The binder covers a helix and the neighbouring loops on the MSP domain of yeast SCS2, a vesicle-associated membrane protein-associated protein. This surface offers acidic side chains beside aromatic and aliphatic ones.

Target: AVEISPDVLVYKSPLTEQSTEYASISNNSDQTIAFKVKTTAPKFYCVRPNAAVVAPGETIQVQVIFLGLTEEPAADFKCRDKFLVITLPSPYDLNGKAVADVWSDLEAEFKQQAISKKIKVKYL

Starting nanobody: QVQLVESGGGLVQAGGSLRLSCAASGRTSSIGPMAWFRRAPGKEREFVAAISRSGGSTYYTDSVKGRFTISRDHAKNTVSLQMNSLRPEDTAVYYCAARDTRNTKSIRFQSWGQGTRVTVSA

Numbering is sequential along each chain, not by an antibody scheme. All structures and outcomes here come from computation, not measurement.

The nanobody's second binding loop, CDR2, meets target Asp105 on the helix and target Tyr92 in a loop. Its third, CDR3, reaches target Glu109, Phe110 and Gln113. Each round mutates the running best, initially this nanobody.

## Round 1: S52Y/S57Y

Binder Ser52 and Ser57 both hydrogen-bond to target Asp105. Evaluate S52Y/S57Y: better binder, worse binder, or equivalent?

Prediction: A far worse binder. No reliable pose emerges. Two bulky rings probably cannot fit where small hydroxyls surround the carboxylate.

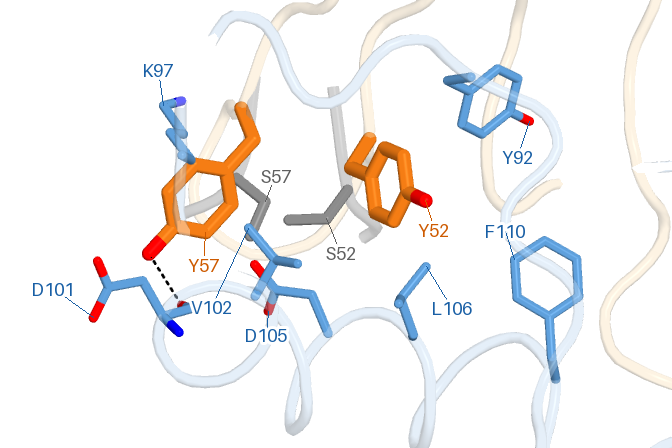
S52Y/S57Y near target Tyr92 and Asp105, with old side chains gray, new ones orange and target residues blue. Each close-up shows one of several predicted models, with close polar atoms joined by dashes; a bond that most other predictions lack is treated as absent in the text.

## Round 2: G56E/R99F

Binder Gly56 grazes target Asp105, while binder Arg99 salt-bridges to target Glu109 and rests against Phe110. Could you tell me whether G56E/R99F improves predicted affinity?

Prediction: No, affinity is about steady. Binder Glu56 finds no lasting partner, and Phe99 lies against target Pro91, Phe110 and Gln113. New nonpolar contact may offset losing the salt bridge and some hydrogen bonding to target Asp105.

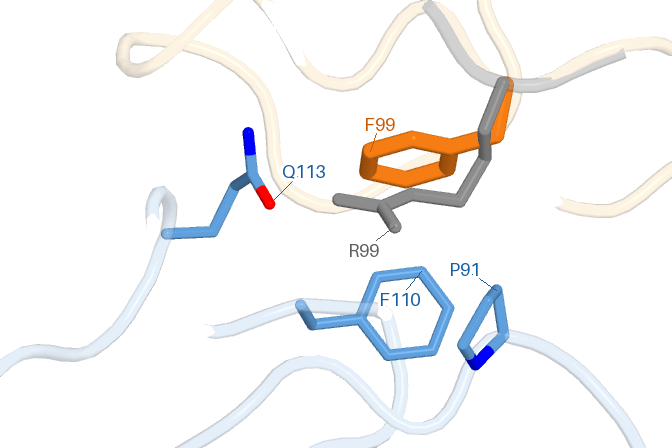
R99F near target Pro91, Phe110 and Gln113, with the old binder laid onto the new pose.

## Round 3: K105N

Binder Lys105 only brushes target Gln113. Is K105N expected to outperform the running best at binding?

Prediction: Yes, it outperforms, and is carried forward. The asparagine is just as peripheral. Binder Thr104 gains a hydrogen bond to target Gln112, but some packing disappears elsewhere, so the contacts do not clearly explain the gain.

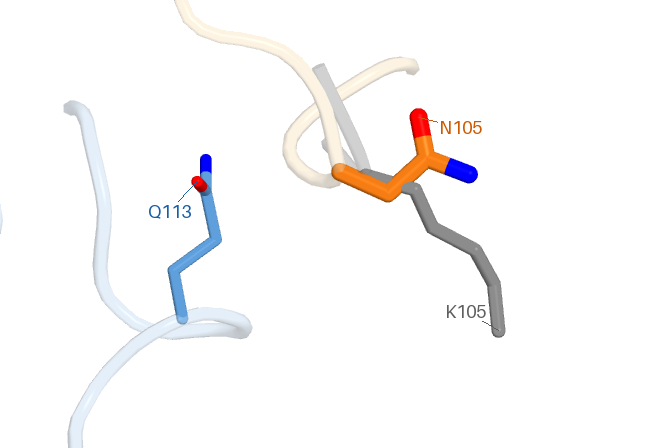
K105N beside target Gln113.

## Round 4: S52H/T58Y

Binder Ser52 hydrogen-bonds to target Asp105, and binder Thr58 has a backbone hydrogen bond with target Lys97. Evaluate S52H/T58Y: better, worse, or equivalent?

Prediction: Roughly equivalent. Binder His52 touches target Tyr92 and Asp105 but hydrogen-bonds to Glu109 instead, plausibly an even trade. The backbone bond survives with binder Tyr58.

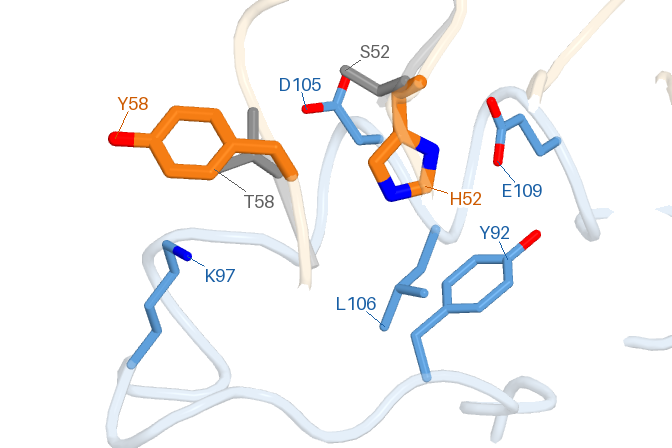
S52H/T58Y among target Tyr92, Lys97, Asp105 and Glu109.

## Round 5: S57Y

Binder Ser57 holds target Asp105 through backbone and side-chain hydrogen bonds. Would you say S57Y improves predicted affinity?

Prediction: No, affinity drops sharply. The binder has no dependable placement. This mutation is damaging even without S52Y, probably because the ring crowds the site around target Asp105.

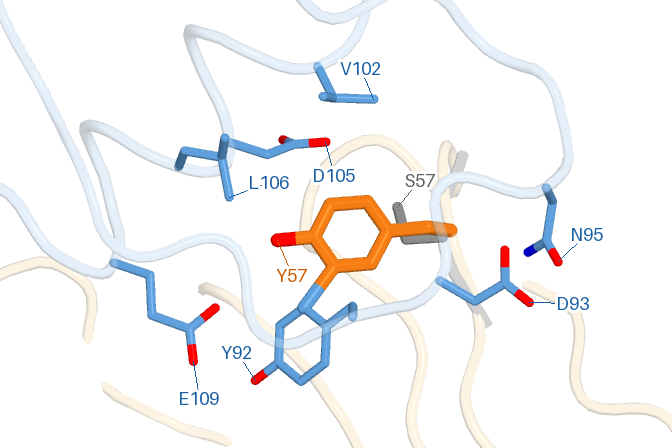
S57Y near target Tyr92, Val102 and Asp105, with the old binder overlaid on the new pose.

## Round 6: S52H/T58W

Binder Ser52 and Thr58 still bond to target Asp105 and Lys97, respectively. Does S52H/T58W outperform the running best in modelled binding?

Prediction: No, it underperforms. Binder Trp58 keeps the backbone bond, but His52 packs without hydrogen bonding, and binder Arg99 loses its salt bridge to target Glu109. Only position 58 differs from round 4, so the larger ring may disturb these contacts indirectly.

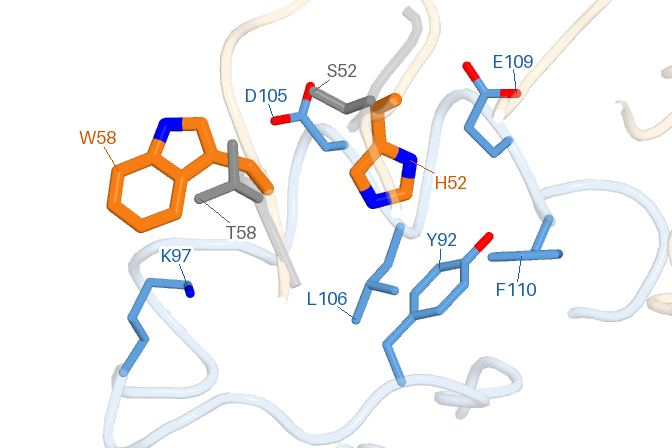
S52H/T58W among target Lys97, Asp105, Leu106 and Glu109.

## Round 7: Y59V/I107S

Binder Tyr59 lies against target Tyr92 and Leu94, and binder Ile107 against target Pro89 and Phe110. Evaluate Y59V/I107S: better, worse, or equivalent?

Prediction: Far worse. No convincing complex forms. Shrinking both side chains probably uncovers nonpolar surface, though their effects cannot be separated.

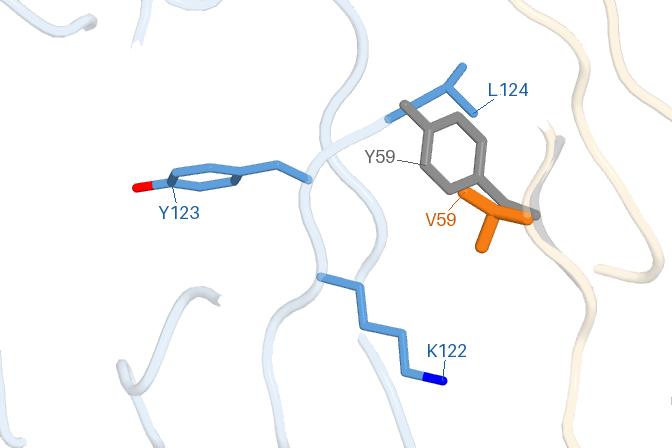
Y59V near target Lys122, Tyr123 and Leu124, with the old binder overlaid on the new pose.

## Round 8: P33Y/R99M

Binder Pro33, in CDR1, touches target Glu109. Binder Arg99 contacts target Tyr92, Glu109 and Phe110. Can you tell whether P33Y/R99M improves predicted affinity?

Prediction: No, affinity falls steeply. The pose is uncertain. Round 2 tolerates losing the arginine, so lost charge seems an incomplete explanation; crowding by tyrosine may contribute.

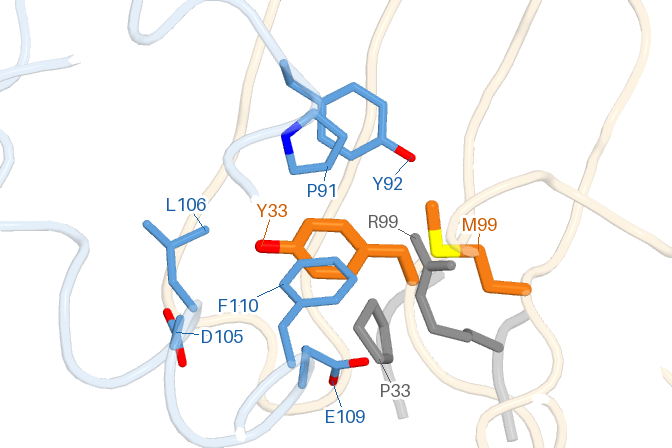
P33Y/R99M near target Tyr92, Glu109 and Phe110.

## Round 9: P33N/N103Y

Binder Pro33 rests on target Glu109, while binder Asn103, in CDR3, has no stable partner. Is P33N/N103Y expected to outperform the running best?

Prediction: Yes, by a large margin, and both mutations are kept. Binder Asn33 adds a backbone hydrogen bond with target Glu109, binder Arg99 bonds to that residue's backbone, and binder Phe109 regains target Tyr92. Extra polar bonding may help, but binder Tyr103, despite lacking steady contact, could also matter.

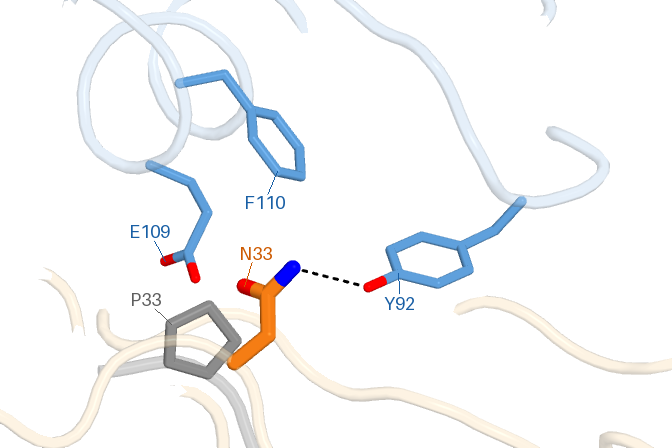
P33N beside target Tyr92, Glu109 and Phe110.

## Round 10: T101S/T104S

Binder Thr101 skims target Glu109, and binder Thr104 leans on target Gln112. Evaluate T101S/T104S: better, worse, or equivalent?

Prediction: About equivalent. Binder Ser101 makes no lasting contact, while Ser104 hydrogen-bonds with target Gln112 and Gln113. Such bonds may earn little where water competes for them.

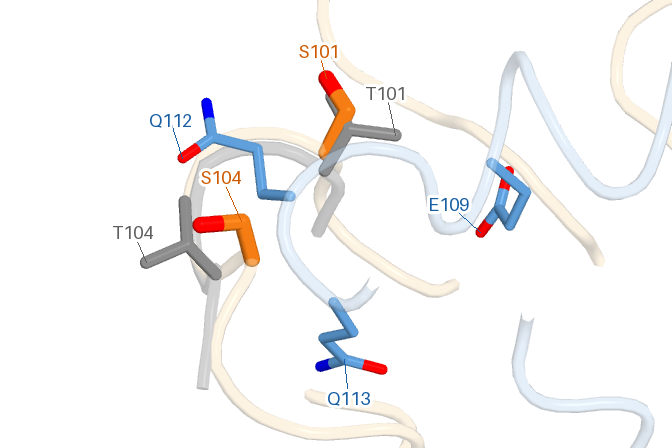
T101S/T104S near target Glu109, Gln112 and Gln113.

## Round 11: N105S

Binder Asn105 scarcely reaches target Gln113. Could you say whether N105S improves predicted affinity?

Prediction: No, affinity holds about level. Serine is equally marginal. Binder Lys65 gains a salt bridge to target Asp93 while binder Arg99 loses packing against target Glu109, changes that may cancel.

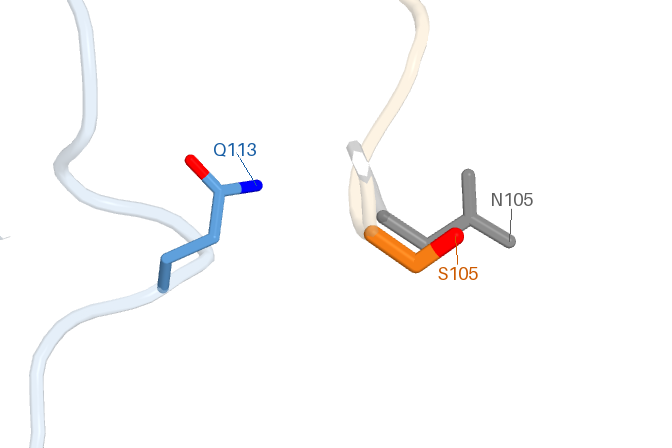
N105S beside target Gln113.

## Round 12: G56R/T104S

Binder Gly56 lightly touches target Asp105, and binder Thr104 sits against target Gln112. Does G56R/T104S outperform the running best in modelled binding?

Prediction: Yes, it outperforms, and becomes the running best. Binder Arg56 salt-bridges to target Asp105, and binder Ser104 adds a backbone hydrogen bond with target Gln113. Charge pairing is a plausible cause, although neither mutation is tested alone.

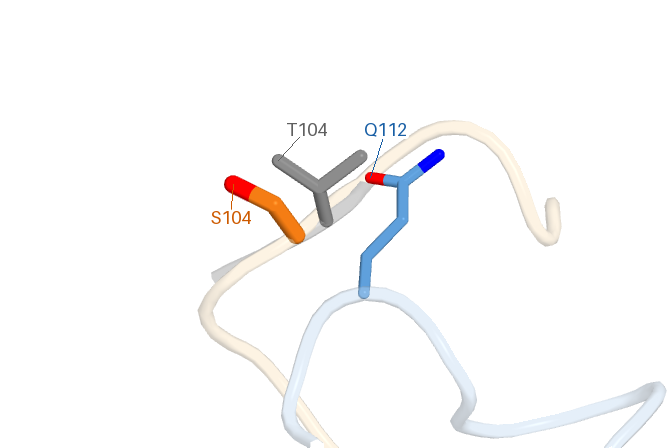
T104S beside target Gln112.

## Round 13: S106R/F109I

Binder Ser106 has a backbone hydrogen bond with target Gln113, and binder Phe109 meets target Tyr92. Evaluate S106R/F109I: better, worse, or equivalent?

Prediction: Far worse. No trustworthy pose remains. Losing the aromatic pairing, forcing a long arginine into CDR3, or both may be responsible.

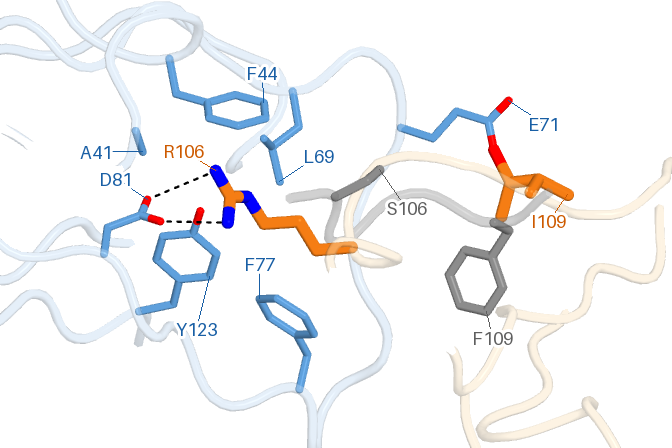
S106R/F109I near target Phe44, Glu71 and Phe77, with the old binder overlaid on the new pose.

## Round 14: N33L/Y59G

Binder Asn33 hydrogen-bonds with target Tyr92 and Glu109, and binder Tyr59 covers target Tyr92 and Leu94. Would you say N33L/Y59G improves predicted affinity?

Prediction: No, affinity drops greatly. The binder shifts, with its Leu33 against target Pro91, Tyr92 and Phe110 and its Gly59 hardly in contact. Binder Phe47 and Ala50 leave target Tyr92. Removing a polar side chain and a ring together probably unseats the interface.

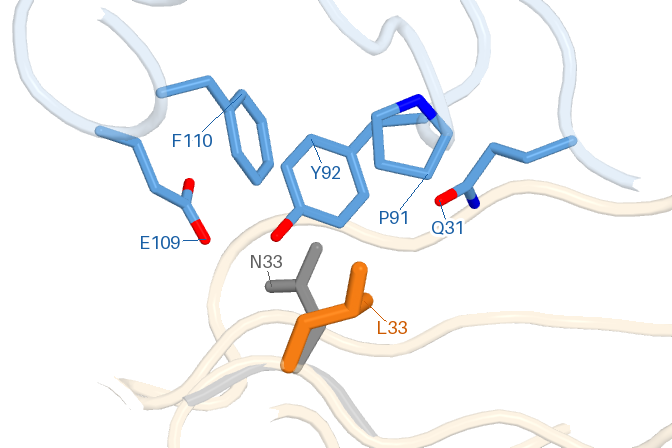
N33L near target Pro91, Tyr92 and Phe110, with the old binder overlaid on the new pose.

## Round 15: S52N/F109G

Binder Ser52 bonds to target Asp105, and binder Phe109 presses against target Tyr92. Is S52N/F109G expected to outperform the running best?

Prediction: No, it underperforms badly. The binder cannot be placed with confidence. Glycine removes an aromatic contact and asparagine may upset the serine cluster; either could contribute.

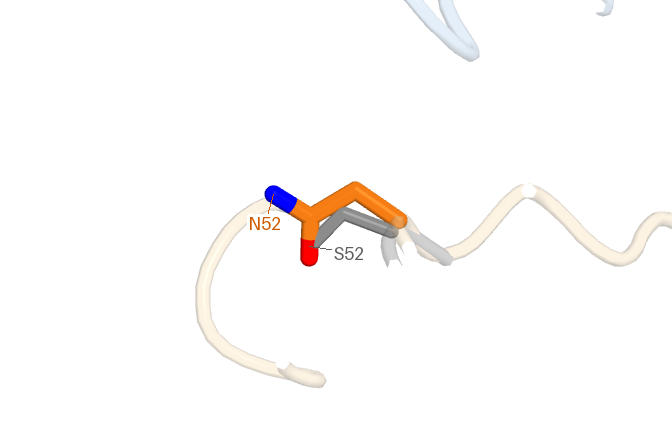
S52N with the old binder overlaid on the new pose and no target residue close enough to draw.

## What this target wants

The overall best carries P33N/G56R/N103Y/T104S/K105N. It has a confidently modelled interface and is predicted to bind far better than the start.

Final sequence: QVQLVESGGGLVQAGGSLRLSCAASGRTSSIGNMAWFRRAPGKEREFVAAISRSGRSTYYTDSVKGRFTISRDHAKNTVSLQMNSLRPEDTAVYYCAARDTRYSNSIRFQSWGQGTRVTVSA

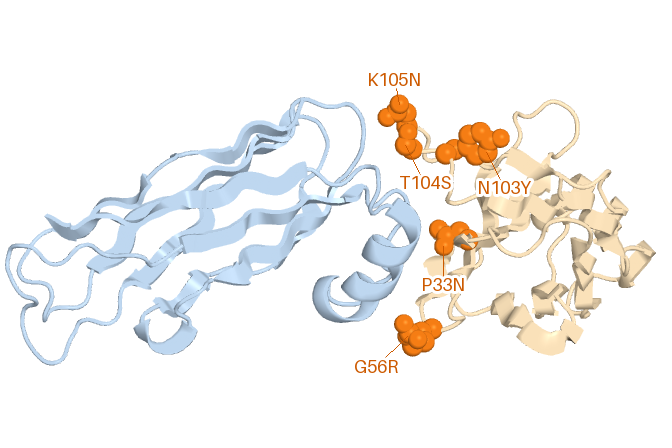
The final complex, with the target pale blue, the binder pale orange and mutated side chains as orange spheres.

Around target Asp105, the predictions favor small hydrogen-bond donors, binder Ser52, Ser54 and Ser57, with a positive Arg56 alongside. At target Glu109, they favor binder Asn33 and Arg99, which supply hydrogen bonds and an opposite charge.

They also favor keeping the nonpolar patches covered: aromatic binder Phe47, Tyr59 and Phe109 around target Tyr92, and hydrophobic binder Ile107 against target Pro89 and Phe110. At binder position 105, asparagine or serine is preferred to lysine.

The clearest thing to avoid is tyrosine at binder position 57. Shrinking the side chains at binder positions 59, 107 and 109 also looks risky, as do P33Y/R99M and S52H/T58W, though that evidence comes only from paired mutations.